# Refining a Nanobody Against an Adenine Methyltransferase Domain

One tyrosine stands out on this target surface: it sits on a helix and is the only aromatic residue in the patch that the binder covers. Around it lie small residues, a few prolines and several arginines. The target is an N6-adenine methyltransferase-domain-containing protein from Agaricales, an order of mushrooms; enzymes of this family add a methyl group to adenine.

Target sequence: MRLARALHALCAPTTSIAFVCCPTAFVAFQHTRPLRNARLLELDGRFAVLAPRAYVPYDMEDPTVLPAYMSANVDIAVVDPPFLNERTNRNIVATLRQIMRPAGKLVVITSTSVSDVLERLYDAAPLGPLRRTKVDVLHGRLQNDFACWGSWDGADEFGVEKGDTAEDADN

The tyrosine is Tyr69. Beside it are Ala68, Ser71 and Ala72, with Arg39 on a neighbouring strand and Arg97, Gln98, Met100 and Pro102 along another edge.

The binder is a nanobody, a single antibody domain that makes contact through three loops (CDR1 to CDR3) and part of its framework. Its residues are numbered straight along the chain, not by an antibody scheme.

Starting design: QVQLQESGGGLVQAGGSLRLSCAASGSLFSDYKMGWYRQAPGKQREFVAISDGTYRRSAGSVKGRFTISRDNAKNTVYLQMNSLEPEDTAVYYCNVSQGDEDYWGQGTQVTVSA

In silico complex, binder last:
Amino acid sequence: MRLARALHALCAPTTSIAFVCCPTAFVAFQHTRPLRNARLLELDGRFAVLAPRAYVPYDMEDPTVLPAYMSANVDIAVVDPPFLNERTNRNIVATLRQIMRPAGKLVVITSTSVSDVLERLYDAAPLGPLRRTKVDVLHGRLQNDFACWGSWDGADEFGVEKGDTAEDADN
Amino acid sequence: QVQLQESGGGLVQAGGSLRLSCAASGSLFSDYKMGWYRQAPGKQREFVAISDGTYRRSAGSVKGRFTISRDNAKNTVYLQMNSLEPEDTAVYYCNVSQGDEDYWGQGTQVTVSA
Repeated sequence: MRLARALHALCAPTTSIAFVCCPTAFVAFQHTRPLRNARLLELDGRFAVLAPRAYVPYDMEDPTVLPAYMSANVDIAVVDPPFLNERTNRNIVATLRQIMRPAGKLVVITSTSVSDVLERLYDAAPLGPLRRTKVDVLHGRLQNDFACWGSWDGADEFGVEKGDTAEDADN
Repeated sequence: QVQLQESGGGLVQAGGSLRLSCAASGSLFSDYKMGWYRQAPGKQREFVAISDGTYRRSAGSVKGRFTISRDNAKNTVYLQMNSLEPEDTAVYYCNVSQGDEDYWGQGTQVTVSA
């Protein structure tokens, strides 16, 4: 749950955080401590029942089809693109350009195999330039090492744990 | 309650221009946003442009051709549409977004003939 604790350290009670195509990260985040303005952008409609207040139906193939209240409303976006290619990342960028506030922070979790795509597509604020963070993404496969990037100044220190994790977990 | 009054749609030939306008009234938050969305026949409504009064952004598909502007004193947003293409044919909806609430205009038809 190191990512979830690091994300909570960036949040205030009013922070708007969106999990794009990453339901596992969303579940871990809400388990640590639920945030009122957390959203999950996800195709799987079962989340309408599991997380009714947070779930936003979202199809990456229609990247700009979202509720209007999401537009320019997201302080922190977390994305784990479901496919490791340029087309998928172009669609994700289109979504992020719609939903992120100008001063928003982006966290990208993906394979290092697409690092060149990340540099090309996530090239300007608030989406980039991206920096590797200190968050380790454990993956059992050697060919597709996963990493975590952040879009803001100081993202290279994101994931360094200071003071114990007690504030990130419910008392 | 937020009420929206849209105008400016119509029929135009490809390469032409239109300007849409939308005035908002009612119980507006200090940080409300206004935007334009469109729905082509058989498609879902999609984002076109948004402004919060100081910041603006357009969808990539209309970047460079459509410009959103906002008159904060009149709570009015405009969409200047240039270099129109047949693919821009849709009903264009004005939106006010505040909190988790979305308010919509009735829509105005834009039709771009070849």

In the starting model, the framework residues Tyr37, Gln44, Glu46, Phe47 and Trp104 contact the target around Thr64, Val65, Ala68, Ser71 and Gln98, while the loops cover the rest. Every structure and every binding effect described here was calculated; none was tested in a laboratory.

## Step 1: Tyr55→His + Arg57→Asn

Both substitutions fell in CDR2. Tyr55 packed against the target's Pro102, while Arg57 lay on Arg97 and hydrogen-bonded to its backbone. Predicted affinity fell sharply, so the starting design remained the current lead. The model gave no reliable placement for the variant, which leaves the cause open, and the two changes cannot be separated.

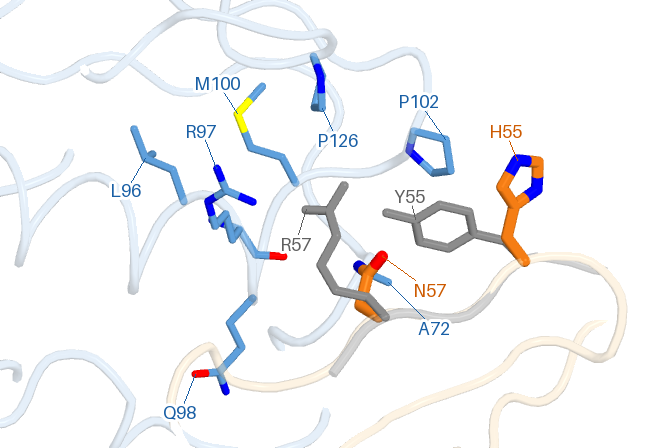
Close-up of Tyr55→His and Arg57→Asn laid onto the earlier pose, near target residues Arg97, Met100 and Pro102, with the old side chains in gray, the new ones in orange and the target in blue. These views use one predicted model apiece and draw its polar contacts as dashes; the text goes by what most predictions agree on, which may be fewer bonds.

## Step 2: Lys33→Leu + Asp100→Asn

Lys33, in CDR1, packed on Ala72 with its positive charge close to the target's Arg101. Asp100, in CDR3, formed a salt bridge with Arg39. The pair came out far behind in the prediction, and the lead did not change. No dependable pose was found. Leucine's loss of polarity may have hurt, but the paired change does not show how much either residue contributed.

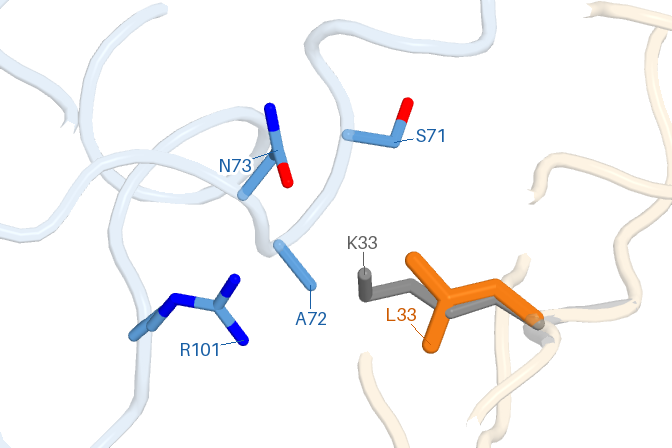
Close-up of Lys33→Leu laid onto the earlier pose, near target residues Ser71, Ala72, Asn73 and Arg101.

## Step 3: Lys33→Arg + Arg57→Tyr

The same lysine was exchanged for another positively charged residue, while Arg57, with its hold on the backbone of Arg97, became an aromatic one. Predicted binding was much weaker, and the starting design was kept. With the new contacts unresolved, one possibility is that the larger arginine fitted poorly beside Ala72 and Arg101, though the tyrosine may equally be responsible.

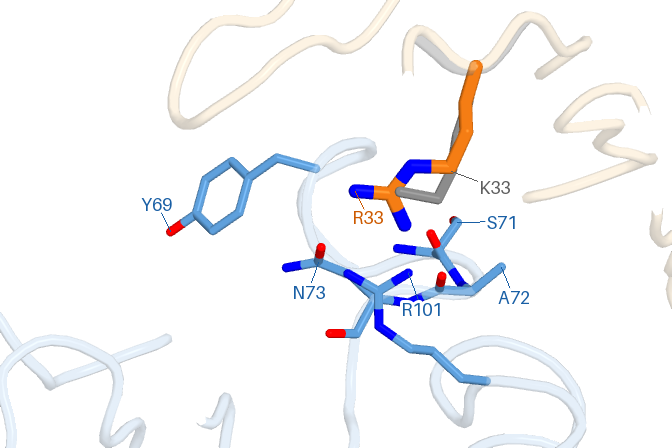
Close-up of Lys33→Arg laid onto the earlier pose, near target residues Tyr69, Ser71, Ala72 and Arg101.

## Step 4: Tyr55→Glu + Asn95→Phe

Tyr55 still rested on Pro102; Asn95, in CDR3, made only slight contact with Ala68. This variant scored far below the current lead and was dropped. Its modelled position was too uncertain to read contacts from. Glutamate has no ring to lay against a proline, which may have contributed, but the phenylalanine changed at the same time.

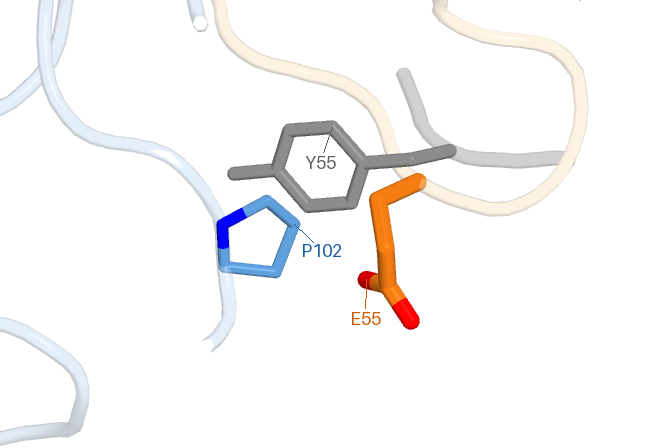
Close-up of Tyr55→Glu near target residue Pro102.

## Step 5: Asp102→Met

Asp102, in CDR3, hydrogen-bonded to the backbone of both Ala68 and Tyr69 and packed against them. Replacing it alone brought a large drop in predicted affinity, and the lead stood. No trustworthy arrangement emerged. Methionine is similar in reach but nonpolar, so the likely loss is the aspartate's hydrogen bonding to the helix backbone.

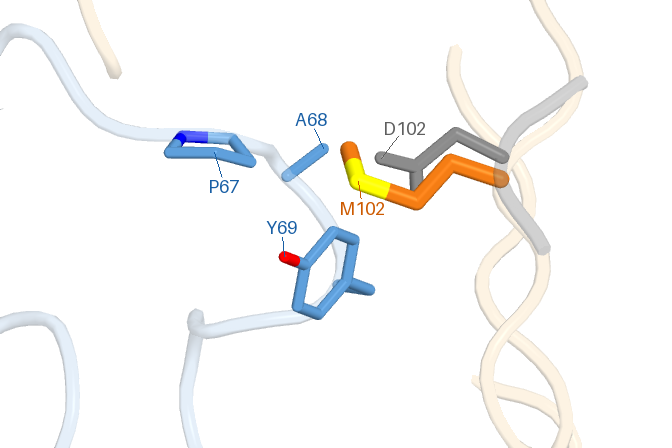
Close-up of Asp102→Met laid onto the earlier pose, near target residues Pro67, Ala68 and Tyr69.

## Step 6: Arg57→Asn + Asp100→Gln

Here Arg57, bound to the backbone of Arg97, and Asp100, paired with Arg39, were both replaced by uncharged polar residues. Predicted affinity rose, and the double variant became the current lead. Asn57 kept the hydrogen bond to the Arg97 backbone, while Gln100 only grazed Arg39 and Tyr69. Elsewhere, Lys33 gained a hydrogen bond to the backbone of Ser71 and no longer sat close to Arg101. That relief of like charge may have helped, but the credit cannot be divided between the two substitutions.

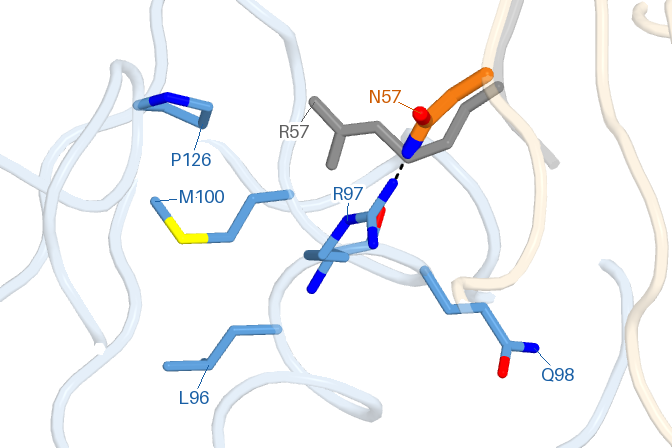
Close-up of Arg57→Asn near target residues Leu96, Arg97, Gln98 and Met100.

## Step 7: Ile50→Val

Ile50, in CDR2, packed on Ser71 and Ala72. The substitution trimmed it slightly without changing its nonpolar character. The variant came out ahead in the prediction and replaced the lead. Val50 touched Ser71 alone, yet Lys33 now hydrogen-bonded to the backbone of Tyr69, in place of its bond to that of Ala72, and Tyr37 to that of Ala68; Asn95 also packed on Ala68. The smaller side chain possibly let its neighbours settle closer.

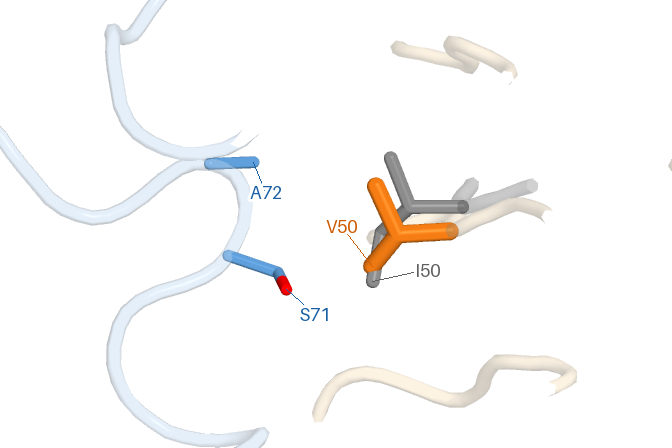
Close-up of Ile50→Val near target residues Ser71 and Ala72.

## Step 8: Ala59→Asn

Ala59, at the end of CDR2, had no steady contact with the target. Predicted binding was essentially unchanged, so the lead was retained. Asn59 formed a hydrogen bond with Thr64, but Tyr37 lost its bond to the Ala68 backbone, and Phe47 and Asn95 lost packing. The new polar contact was probably offset by those losses.

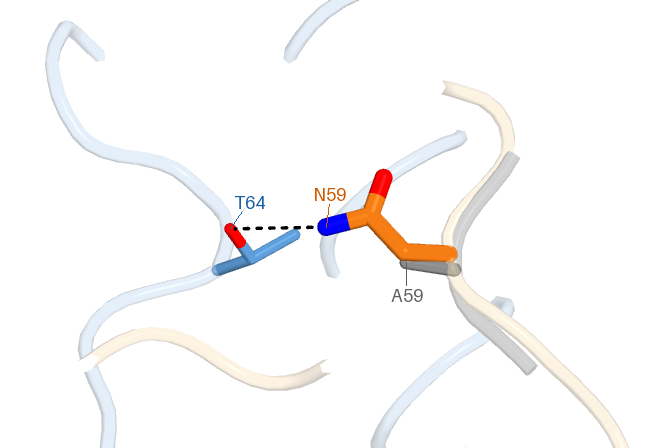
Close-up of Ala59→Asn near target residue Thr64.

## Step 9: Val50→Ile + Gln100→Tyr

This step restored isoleucine at position 50, where valine packed on Ser71, and put an aromatic ring at position 100, where glutamine packed on Arg39. Predicted affinity decreased greatly, and the lead held. The binder shifted: Tyr100 spread over Ser16, Asn37, Arg39, Tyr69 and Asn73, Ile50 moved to Ala103, and Lys33 and Tyr37 lost hydrogen bonds to the target's backbone. The bulkier ring may have driven the shift, although isoleucine could have played a part.

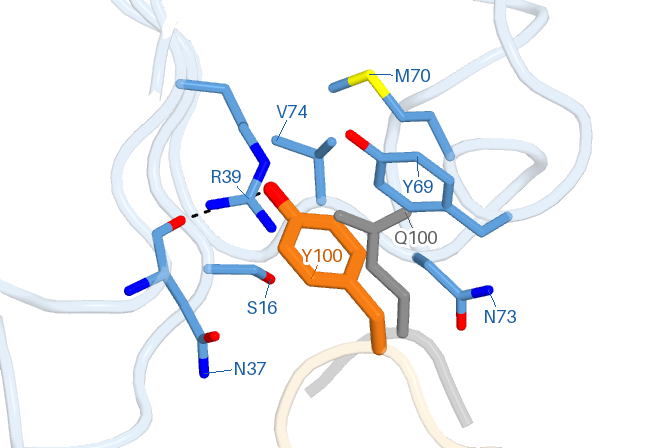
Close-up of Gln100→Tyr with the old binder laid onto the new pose, near target residues Asn37, Arg39, Tyr69 and Asn73.

## Step 10: Tyr55→Asp

In the lead, Tyr55 packed on both Ala72 and Pro102. Aspartate in its place scored far below, and the substitution was not kept. The model could not settle the variant's position. A short, charged side chain cannot replace the ring's nonpolar surface, which is the probable reason.

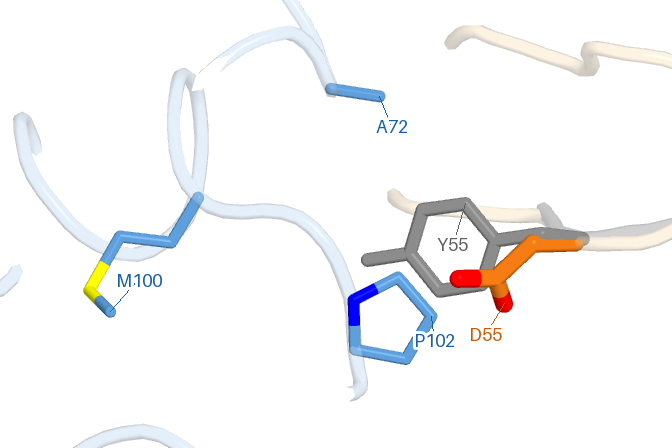
Close-up of Tyr55→Asp laid onto the earlier pose, near target residues Ala72, Met100 and Pro102.

## Step 11: Ser97→Ile + Asp102→Ile

Ser97, in CDR3, packed on Tyr69, and Asp102 held the backbone of Ala68 and Tyr69. With both turned into isoleucine, predicted binding was far weaker, and the lead stayed in place. The pose was unresolved. Losing the aspartate's polar contacts is a plausible cause, in line with the methionine variant, but the share due to position 97 is unknown.

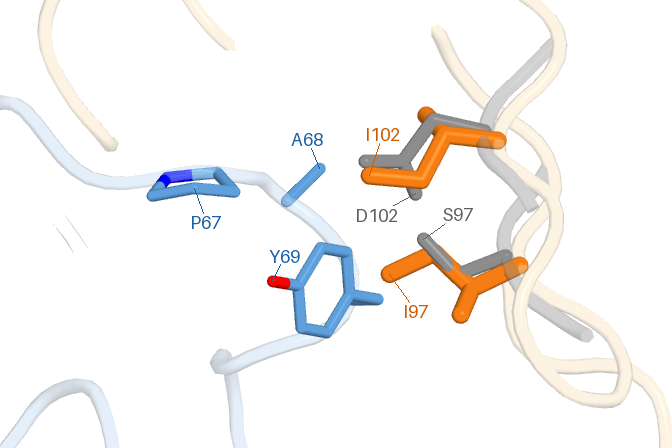
Close-up of Ser97→Ile and Asp102→Ile laid onto the earlier pose, near target residues Pro67, Ala68 and Tyr69.

## Step 12: Gly99→Thr

Gly99, in CDR3, came only marginally near Tyr69. The threonine variant lagged far behind in the prediction and was set aside. No clear pose was available, and so slight a contact does not explain so large a fall. The added bulk may have disturbed the loop itself.

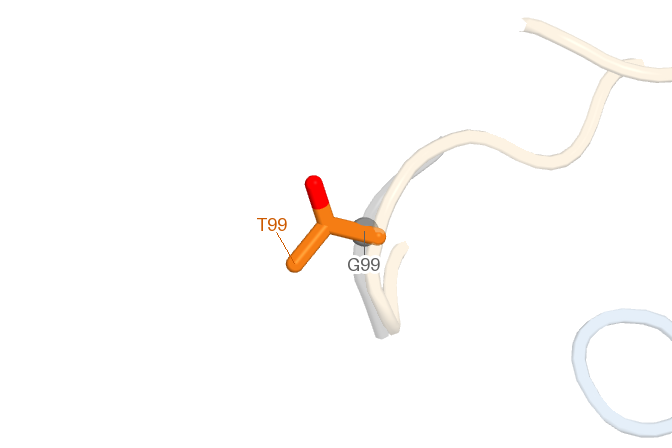
Close-up of Gly99→Thr, with no target residue close enough to be drawn.

## Step 13: Tyr55→His + Ala59→Asn

Tyr55 packed on Ala72 and Pro102, while Ala59 made no steady contact. Together the substitutions raised predicted affinity, and the pair became the current lead. His55 kept the packing on Pro102, Asn59 lightly touched Thr64, and Asn57 added hydrogen bonds to the backbone of Gln98 and Met100. Asn95 and Ser97 lost some packing. Since Ala59→Asn alone had made no difference, the gain seems to need His55, whose smaller ring may leave Asn57 more room.

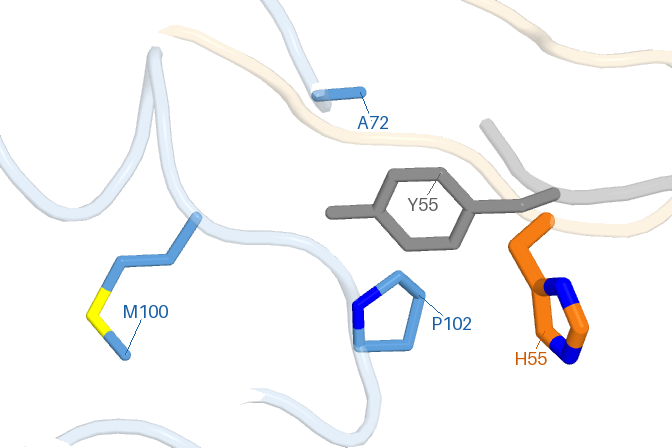
Close-up of Tyr55→His near target residues Ala72, Met100 and Pro102.

## Step 14: Lys33→Glu

Lys33 hydrogen-bonded to the backbone of Ser71. Reversing its charge cost a great deal of predicted affinity, so the lysine stayed. No firm pose was obtained. Glutamate is shorter and negative, and probably could not take over the lysine's role.

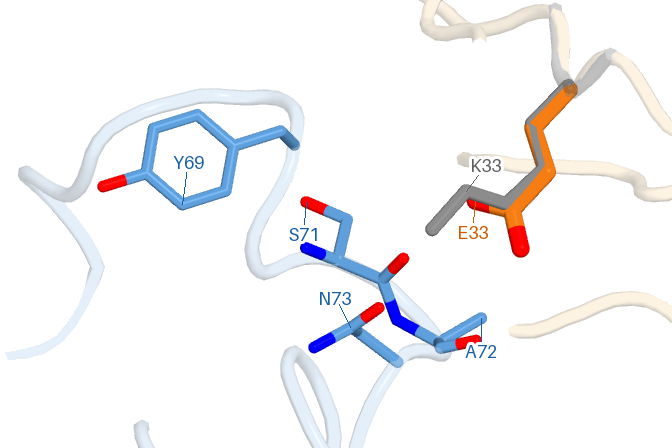
Close-up of Lys33→Glu laid onto the earlier pose, near target residues Tyr69, Ser71, Ala72 and Asn73.

## Step 15: His55→Arg

His55 packed on Pro102. Arginine there made predicted binding much weaker, and the lead was unchanged. Arg55 still packed on Pro102, but its charge now lay close to the target's Arg101, so repulsion between like charges is the likely penalty.

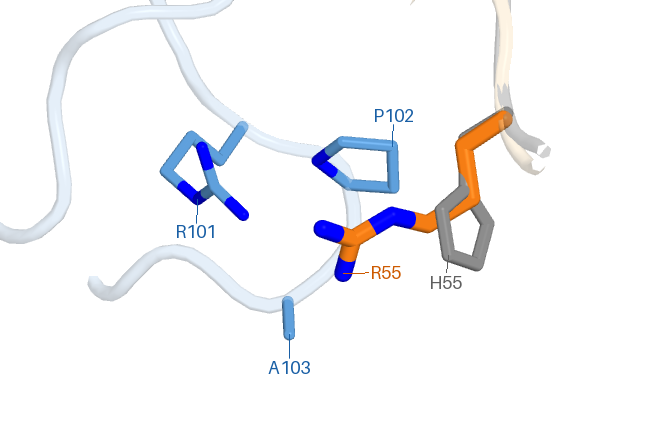
Close-up of His55→Arg near target residues Arg101, Pro102 and Ala103.

## Step 16: Gln100→Trp

Gln100 brushed Arg39 and Tyr69. The tryptophan variant scored below the current lead, by a clear but not extreme margin, and was not adopted. The binder took up a different pose in which Trp100 packed on Ser16, Asn37, Arg39, Tyr69, Met70, Asn73 and Val74 and hydrogen-bonded to Asn37. Its size probably forced the move, and the many new contacts did not make up for it.

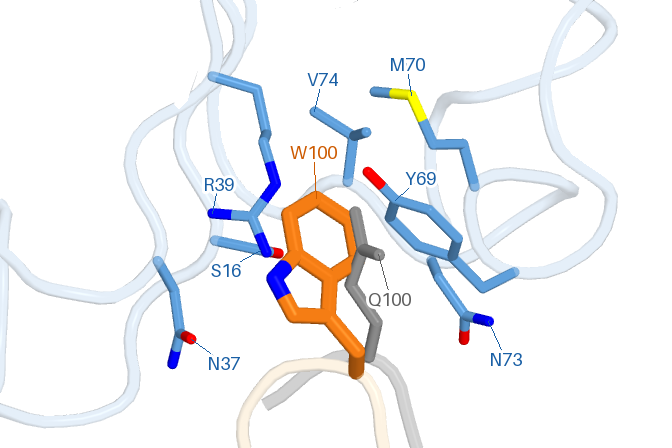
Close-up of Gln100→Trp with the old binder laid onto the new pose, near target residues Asn37, Arg39, Tyr69 and Asn73.

## The Final Design

The best design was the lead from Step 13, carrying Ile50→Val, Tyr55→His, Arg57→Asn, Ala59→Asn and Asp100→Gln. Its predicted affinity was far above that of the starting design.

Final design: QVQLQESGGGLVQAGGSLRLSCAASGSLFSDYKMGWYRQAPGKQREFVAVSDGTHRNSNGSVKGRFTISRDNAKNTVYLQMNSLEPEDTAVYYCNVSQGQEDYWGQGTQVTVSA

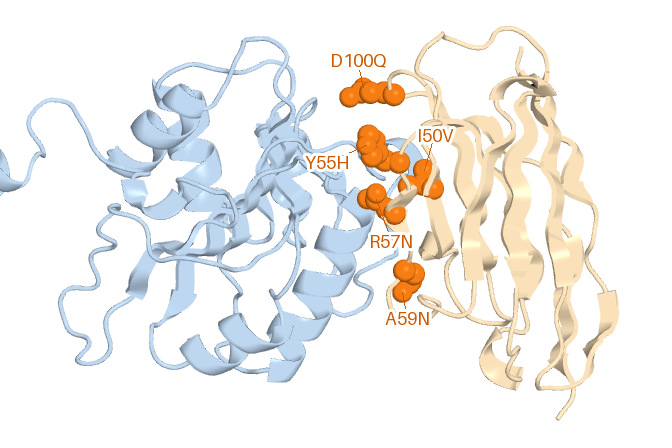
The whole final complex, with the target in pale blue, the binder in pale orange and the side chains that differ from the start shown as orange spheres.

## What This Target Wants from a Binder

The predictions favor an acid at position 102, where Asp102 hydrogen-bonds to the backbone of Ala68 and Tyr69; methionine alone was far weaker, as was isoleucine in a pair. They favor lysine at 33, reaching the backbone of Ser71. Glutamate failed there alone, leucine and arginine only in pairs.

Position 55 suits a ring against Pro102. Tyrosine and histidine both served, though histidine's success depended on the rest of the design, while aspartate and arginine each cost much predicted affinity. At 57, a small polar asparagine can hydrogen-bond to the backbone of Arg97, Gln98 and Met100, though it was never tested alone.

Valine at 50 is favored over isoleucine, and glutamine at 100 over tryptophan. Large aromatics at 100 went with a moved binder, even as they gathered contacts. Glycine at 99 is best left alone. The framework contacts of Tyr37, Gln44, Glu46, Phe47 and Trp104 persist in the final model, but none was varied, so their importance remains untested.

For this site, the predictions favor modest polar side chains that reach exposed backbone and a ring on Pro102, and they speak against added positive charge near Arg101 and bulk at position 100.